Scientist: The target is a sulfurtransferase TusA family protein from Alphaproteobacteria: MDLRGLKCPLPALRTRKALAHRTPGATLIVLADDPLARLDIAHLCREGGHALDAVEPLDAGGWRFRIRTRGG

The starting antibody Fv, numbered sequentially along each chain, is: VH: EVQLQQSGPDLVKPGASVKISCKTSGYTFTDYSMHWVKQSHGKSLEWIGGIDPEASAASYNQKFKDKATMTVDKSSSTGYMELRSLTSEDSAVYYCTRYRFGKGGRVSFDYWGQGTLVTVSS VL: DIQMTQTTSSLSASLGDRVTITCSASQGIDLIINWYQQKPDGTVKLLIYYASNLQSGVPSRFSGSGSGTDYSLTISNLEPEDIATYYCQQMWSNPFTFGGGTKLEIK

Structure prediction before any mutation:
């Protein structure tokens, strides 16, 4: 799921919506480059009980998030 | 018990810089982005930008990117905003505020500092 | 940028009145609107978030409503402590923008 170019709060809002449509235990990969996206997605995962398994920087800037959903 | 305590008022000369502090307590500083808002005399509020205190990553309103610089000190749970090349148009009250990404994506500025008056005089 | 418009800049009302303050967005903002109270001393507090949710510690006489581009803040049973300026704010799109404010006075 490539959300680069979107600004806070949109990366997290769209990630939340995508996680709600996934089966429990599924993995969602999100790309985002808004400077505030890391915090928003971390809060989203904590609020929804999703596991944030990895946050990795991208070469061109931004982050790749690996999220394991608990389902919607 | 969430508190954001700002530095006191500043009277400064044109062309100088000012650095406003915002010390936080009652929450984990690195869990929330800190944002800054300007209120010119008798005018509405303008969003300046926000900073992720863990990554020190800042997003600026384009209008302020050449005027404001936001920084943090994690060890003291304090954010800072520096305004450079001051003119009379920079005379305003400046607020720090906490950004909340709430349940269901319900975003807000839920706690505010008391404001810092900056007066630029000749 | 999304423009937020509060067409009423100043409003006078009597104690006990029901007061409604309106706010219009230049495009749809999907309920991502907040209302703030600024007291005469400059203190700012969040009142309502996500159009209609009451912030913790805010009296229940405050309420918010609306959809699309048109939103409002209602104060029932106006009290002396409600003397303030009220601002709407959208957070749907960056940059976040505020309305021009509505100053409420008690006559």
């Amino acid at each position: 799921m490539d959300l680069r170019g979107l600004k806070c709060p949109l990366p997290a809002l769209r990630t939340r919506k995508a996680l709600a449509h996934r089966t429990p235990g599924a993995t969602l990969i999100v790309l985002a480059d808004d400077p505030l996206a890391r915090l928003d997605i971390a809060h989203l995962c904590r609020e929804g009980g999703h596991a944030l398994d990895a946050v990795e920087p991208l070469d061109a800037g931004g982050w790749r998030f690996r999220i394991r959903t608990r389902g919607g | 018990e969430v508190q954001l305590q700002q530095s006191g008022p500043d009277l400064v000369k044109p062309g100088a810089s000012v650095k406003i502090s915002c010390k936080t307590s009652g929450y984990t500083f690195t869990d929330y982005s800190m944002h800054w808002v300007k209120q010119s005399h008798g005018k509405s509020l303008e969003w300046i930008g926000g900073i992720d205190p863990e990554a020190s990553a800042a997003s600026y309103n384009q209008k302020f990117k050449d005027k404001a610089t936001m920084t943090v000190d994690k060890s003291s749970s304090t954010g800072y905003m520096e305004l450079r090349s001051l003119t009379s148009e920079d005379s305003a009250v400046y607020y720090c505020t906490r950004y909340r990404f709430g349940k269901g994506g319900r975003v807000s500025f839920d706690y505010w500092g008391q404001g810092t008056l900056v007066t630029v005089s000749s | 940028d999304i423009q937020m418009t509060q067409t009423t800049s100043s409003l006078s009302a009597s104690l006990g009145d029901r007061v409604t303050i309106t706010c219009s967005a230049s495009q749809g903002i999907d309920l991502i609107i907040n209302w703030y109270q600024q007291k005469p001393d400059g203190t700012v507090k969040l009142l309502i978030y996500y159009a209609s949710n009451l912030q913790s510690g805010v009296p229940s006489r405050f309420s918010g409503s609306g959809s699309g581009t048109d939103y409002s803040l209602t104060i029932s049973n106006l009290e002396p402590e409600d003397i303030a300026t009220y601002y709407c704010q959208q957070m749907w799109s960056n940059p976040f923008t505020f309305g021009g404010g509505t100053k409420l006075e008690i006559k």

Colleague: All structures and outcomes here are computed rather than measured, with each mutation's effect inferred from the predicted interface.

Scientist: Heavy-chain P53D with G105H: keep or toss, binding-wise?

Colleague: Toss; predicted binding worsens sharply. Heavy-chain Pro53 only grazes target Leu39, and Gly105 grazes target Leu13 and Arg16. The variant has no reliable pose. Proline and glycine may be shaping their loops, but I can't separate their effects.

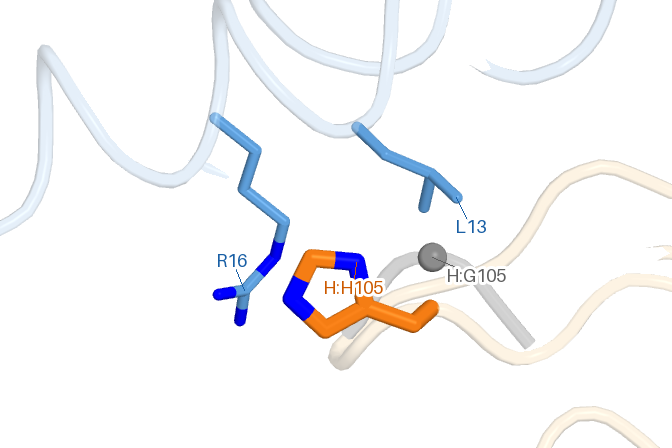
Heavy-chain G105H near target Leu13 and Arg16, with the old side chain gray, the new one orange and target residues blue. The close-ups each come from a single predicted structure, whose polar contacts are dashed; the text goes by what most predictions agree on, which may be fewer bonds.

Scientist: What is the expected affinity change for the heavy-chain R100Y variant?

Colleague: An increase, making it the running best. Arg100 has no steady target contact, whereas tyrosine hydrogen-bonds to target Glu47. Heavy-chain Lys103 also bonds to Glu47, and light-chain Ile32 now meets target Leu13. These gains apparently outweigh lost contacts with target His43 and Arg16.

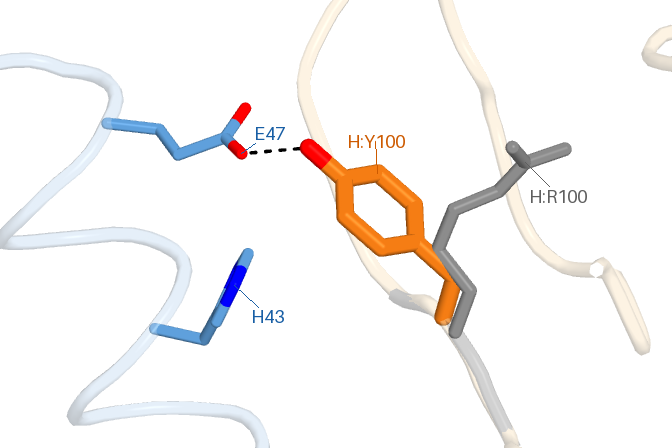
Heavy-chain R100Y with target His43 and Glu47.

Scientist: Would the light-chain N94S variant outcompete the running best for the target?

Colleague: Plausibly not; they look evenly matched in the predictions, so Asn94 stays. Asparagine rests against target Lys7, while serine makes a backbone-to-backbone hydrogen bond with target Cys8. It looks like a fair trade between small polar residues.

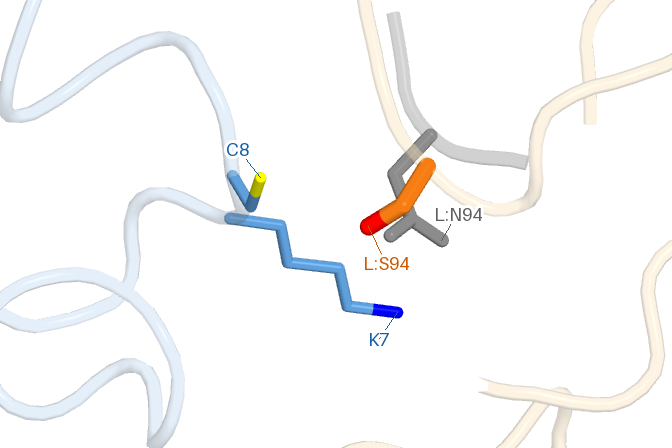
Light-chain N94S with target Lys7 and Cys8.

Scientist: Briefly: heavy-chain T30R plus S33L, and binding?

Colleague: The pair is predicted to improve it, and both carry forward. Position 30 stays peripheral. Ser33 hardly reaches target Leu36 and Leu39, but leucine packs against both. Covering that hydrophobic helix surface is the likelier explanation, though neither mutation is tested alone.

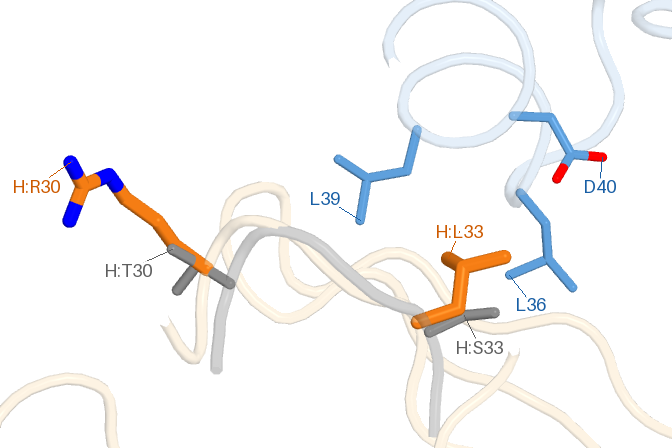
Heavy-chain S33L and T30R with target Leu36, Leu39 and Asp40.

Scientist: Keep or toss heavy-chain S59M with light-chain F96Y?

Colleague: Toss; modelled binding is far worse. Heavy-chain Ser59 contacts target Pro35 and Leu36, and methionine keeps only Leu36. Light-chain Phe96 lies against target Cys8 and Pro9, while tyrosine instead hydrogen-bonds to the Cys8 backbone. Lost packing at either site could be responsible.

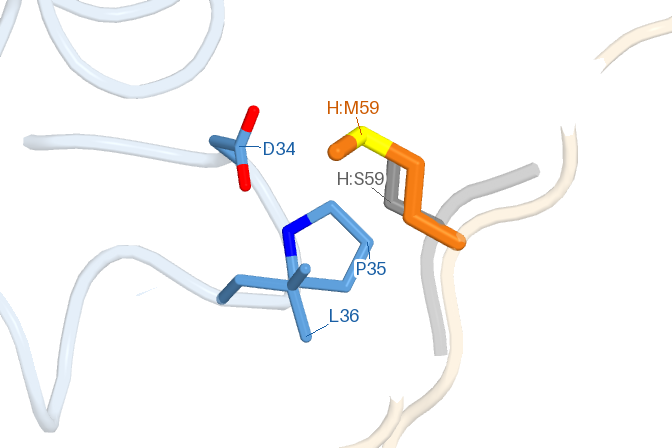
Heavy-chain S59M with target Asp34, Pro35 and Leu36.

Scientist: How is affinity expected to change with light-chain W92G?

Colleague: It rises in the prediction, so Gly92 joins the running best. Tryptophan and glycine both merely skim target Pro9 and Leu10. However, light-chain Asn94 gains a hydrogen bond to the target's Cys8 backbone, and heavy-chain Phe101 reaches target Arg16. Removing bulk may let the neighboring loops settle.

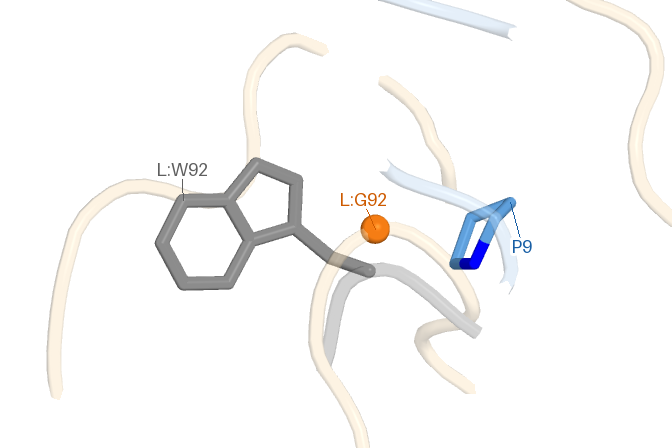
Light-chain W92G beside target Pro9.

Scientist: Would heavy-chain L33R outcompete the running best?

Colleague: No, it is predicted to lose badly. Arginine retains leucine's contacts with target Leu36 and Leu39, adding Cys8 packing, a hydrogen bond to the Leu36 backbone and a salt bridge with Asp40. Heavy-chain Ser59 loses target Pro35. Burying a charge among leucines may cost more than the new bonds repay.

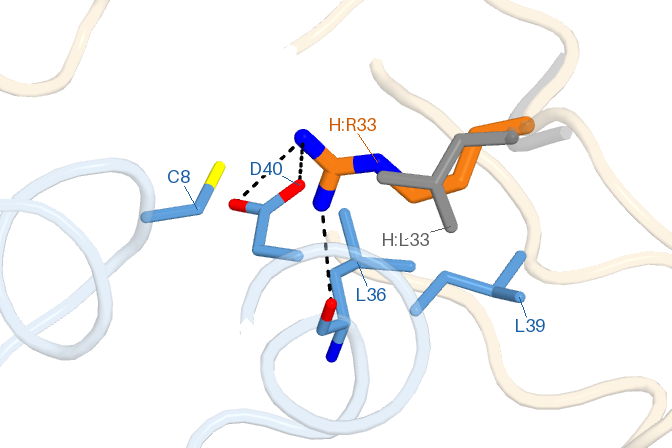
Heavy-chain L33R with target Cys8, Leu36, Leu39 and Asp40.

Scientist: Briefly: heavy-chain L33E and binding?

Colleague: It severely impairs predicted binding. Glutamate still touches both target leucines, but brings negative charge close to target Asp40, and heavy-chain Tyr99 loses its hydrogen bond there. With both charges faring badly, this site seems to prefer a nonpolar side chain.

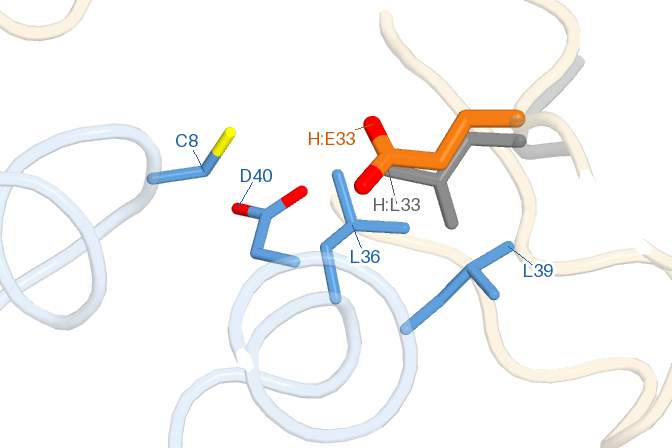
Heavy-chain L33E with target Cys8, Leu36, Leu39 and Asp40.

Scientist: Heavy-chain A57L and S108R, plus light-chain M91A: keep or toss?

Colleague: Keep all three; computed binding improves. Heavy-chain Ala57 contacts target Pro35, and leucine extends to target Trp63 as well. Heavy-chain 108 has no steady contact either way, and light-chain 91 still only brushes target Pro9. Some heavy-chain contacts with target Arg16 and Glu47 disappear. The added hydrophobic packing could explain the gain, but no mutation is isolated.

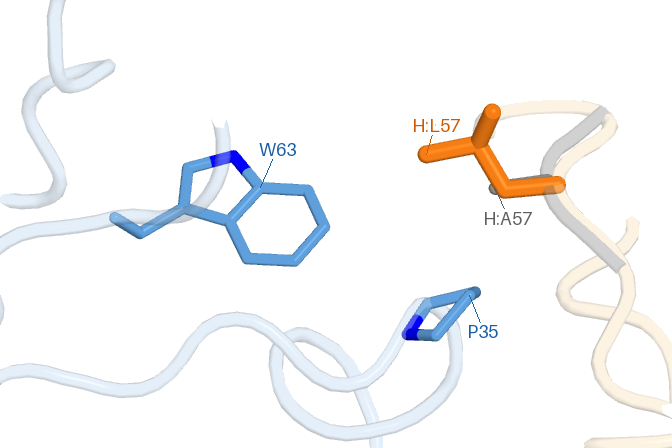
Heavy-chain A57L with target Pro35 and Trp63.

Scientist: What affinity change is expected for light-chain F96W?

Colleague: A decrease. Phenylalanine covers target Cys8 and Pro9, while tryptophan keeps only Pro9, and light-chain Ile32 loses target Leu13. The larger ring may disturb how the light chain sits.

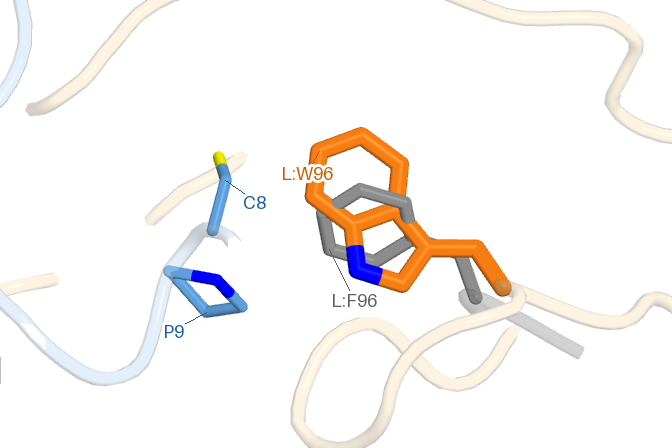
Light-chain F96W with target Cys8 and Pro9.

Scientist: Would the heavy-chain Y99R variant beat the running best to the target?

Colleague: No, the predictions put it far behind. Tyr99 packs against target Cys8 and Asp40 and hydrogen-bonds to Asp40. Arginine offers only a salt bridge to Asp40, and the pose shifts, with heavy-chain Asp52 swapping target Arg38 for Arg46. The ring probably helps position the antibody in a way charge alone cannot.

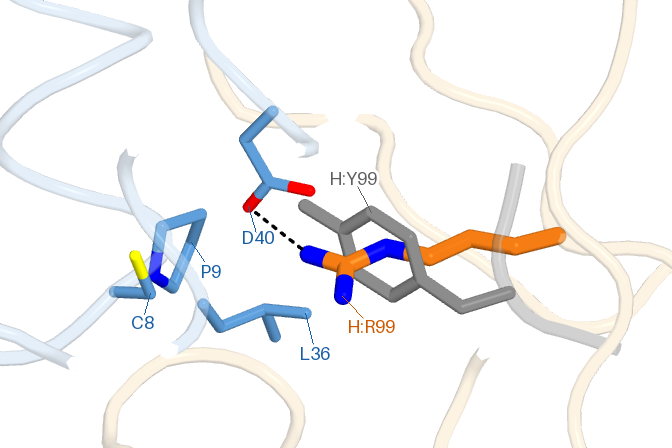
Heavy-chain Y99R with target Cys8, Pro9, Leu36 and Asp40.

Scientist: Briefly: heavy-chain D31N and binding?

Colleague: Predicted binding drops steeply. Asp31 hydrogen-bonds through its backbone to target His43, and the variant yields no trustworthy pose. Asparagine could make that same bond, so the contacts don't explain this. The negative charge might matter.

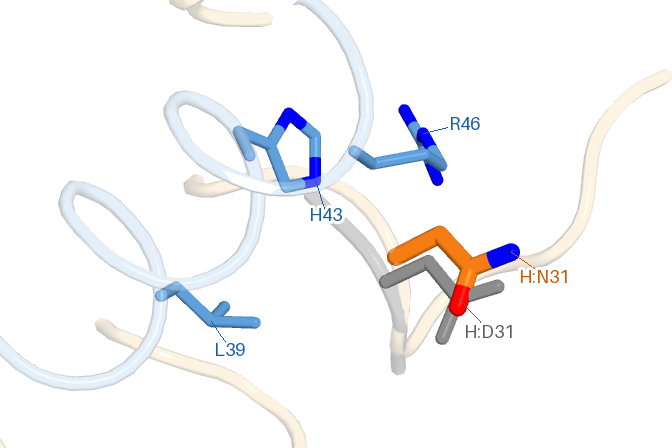
Heavy-chain D31N laid onto the earlier design's pose, with target Leu39, His43 and Arg46.

Scientist: Light-chain N94K: keep or toss?

Colleague: Toss; modelled binding worsens. Lysine packs against target Lys7 and Cys8 and forms a salt bridge with target Asp34, but gives up asparagine's hydrogen bond to the Cys8 backbone. Heavy-chain Tyr99 and light-chain Phe96 also lose Cys8, suggesting that the longer side chain crowds them out.

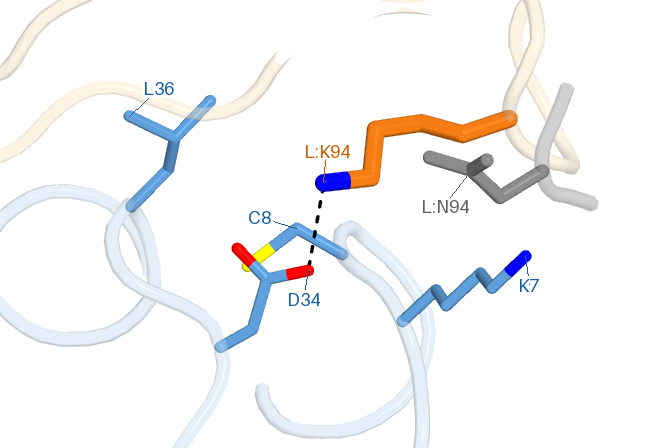
Light-chain N94K with target Lys7, Cys8, Asp34 and Leu36.

Scientist: What is the expected affinity change for heavy-chain R30A, D31S and Y32R together?

Colleague: A large decrease. Position 30 remains marginal, and Ser31 preserves the backbone bond to target His43. Arg32 trades tyrosine's packing on His43 for a salt bridge with target Glu47. The pose moves, and heavy-chain Asp52 loses target Arg38 and Leu39. Losing the ring, the Asp31 charge or both could be the cause.

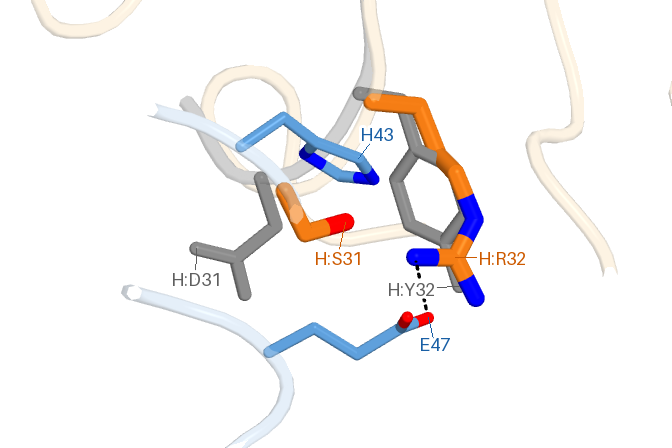
Heavy-chain Y32R and D31S with target His43 and Glu47, the old binder laid onto the new pose.

Scientist: Would heavy-chain G102E with light-chain S93D and F96W outcompete the running best?

Colleague: No, it is expected to lose by a wide margin. Like the residues they replace, heavy-chain Glu102 only grazes target Glu47, and light-chain Asp93 only grazes the target around Pro9. Light-chain Trp96 keeps both Cys8 and Pro9 this time, yet light-chain Ile32 again loses target Leu13. Tryptophan is unfavorable alone, and an acid near Glu47 may add to the damage.

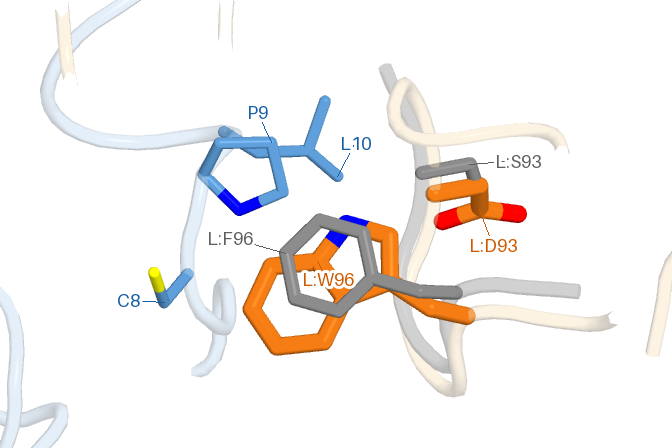
Light-chain F96W and S93D with target Cys8, Pro9 and Leu10.

Scientist: Briefly: light-chain N94L and binding?

Colleague: It greatly impairs computed binding. Leucine touches target Lys7 and Cys8, but its side chain cannot replace asparagine's hydrogen bond. Light-chain Phe96 loses Cys8, and light-chain Ile32 loses target Leu13. Alongside serine and lysine, this suggests the position suits something small and polar.

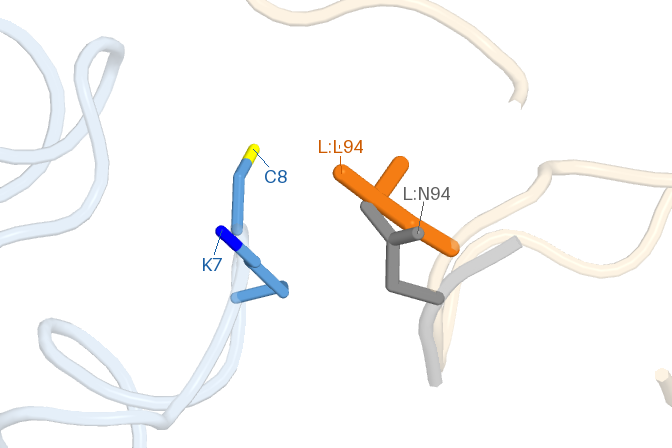
Light-chain N94L with target Lys7 and Cys8.

Scientist: Heavy-chain L33F and F101Y with light-chain I32L: keep or toss?

Colleague: Toss; predicted binding is much worse. In the running best, heavy-chain Leu33 covers target Leu36 and Leu39, heavy-chain Phe101 covers target Ala12, Leu13 and Leu44, and light-chain Ile32 meets Leu13. The variant has no dependable pose. Extra bulk, a hydroxyl or altered branching could each spoil these hydrophobic fits.

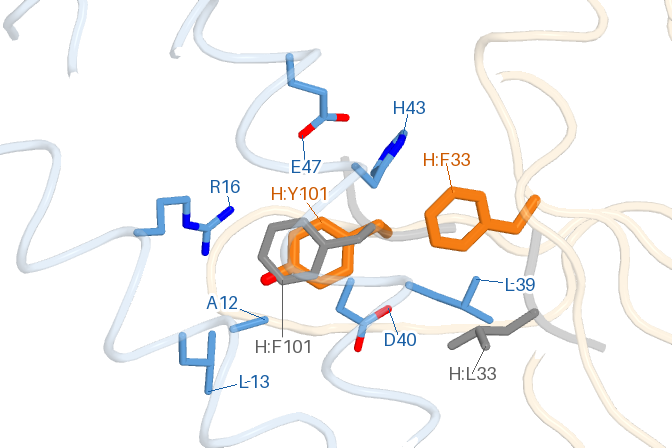
Heavy-chain F101Y and L33F with target Ala12, Leu13, Arg16, Leu39, Asp40, His43 and Glu47.

Scientist: What affinity change is expected for light-chain G92W?

Colleague: A large decrease. The restored tryptophan, like glycine, scarcely touches target Pro9 and Leu10, and light-chain Ile32 loses target Leu13. This agrees with the earlier mutation in the opposite direction: bulk here seems to hinder neighbors while contributing little itself.

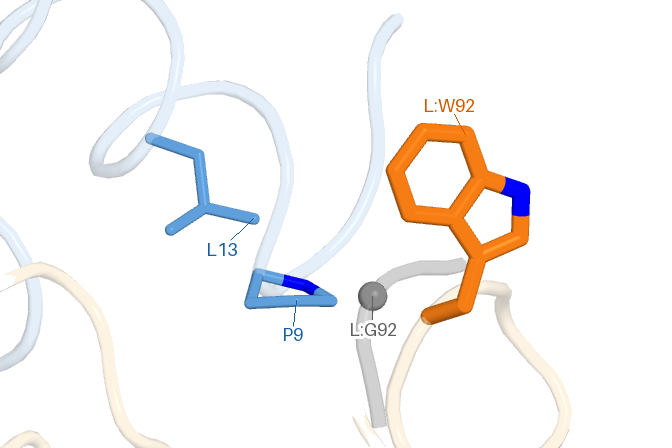
Light-chain G92W with target Pro9 and Leu13.

Scientist: Which design is best overall?

Colleague: The one carrying heavy-chain T30R, S33L, A57L, R100Y and S108R with light-chain M91A and W92G. Its modelled interface is confident, and it is predicted to bind far better than the start: VH: EVQLQQSGPDLVKPGASVKISCKTSGYTFRDYLMHWVKQSHGKSLEWIGGIDPEASLASYNQKFKDKATMTVDKSSSTGYMELRSLTSEDSAVYYCTRYYFGKGGRVRFDYWGQGTLVTVSS VL: DIQMTQTTSSLSASLGDRVTITCSASQGIDLIINWYQQKPDGTVKLLIYYASNLQSGVPSRFSGSGSGTDYSLTISNLEPEDIATYYCQQAGSNPFTFGGGTKLEIK

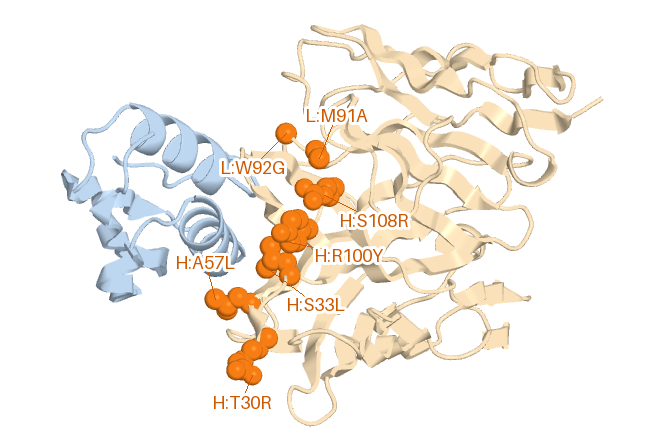
The final complex, with the target pale blue, the binder pale orange and side chains that differ from the start as orange spheres.

Scientist: So what does this target want from a binder?

Colleague: The predictions favor nonpolar side chains on its hydrophobic patches: heavy-chain Leu33 on target Leu36 and Leu39, heavy-chain Leu57 on target Pro35 and Trp63, and heavy-chain Phe101 with light-chain Ile32 around target Leu13. Heavy-chain tyrosines 32, 99 and 100 meet the helix bearing target His43, Asp40 and Glu47, respectively. Heavy-chain Asp31 is worth keeping, and heavy-chain Asp52 pairs with target Arg38.

Along the target's Lys7 to Pro9 loop, they favor light-chain phenylalanine at 96, a small polar residue at 94 and glycine at 92. They disfavor extra bulk at those positions, either charge at heavy-chain 33, and trading a well-packed tyrosine for arginine, even when a salt bridge forms.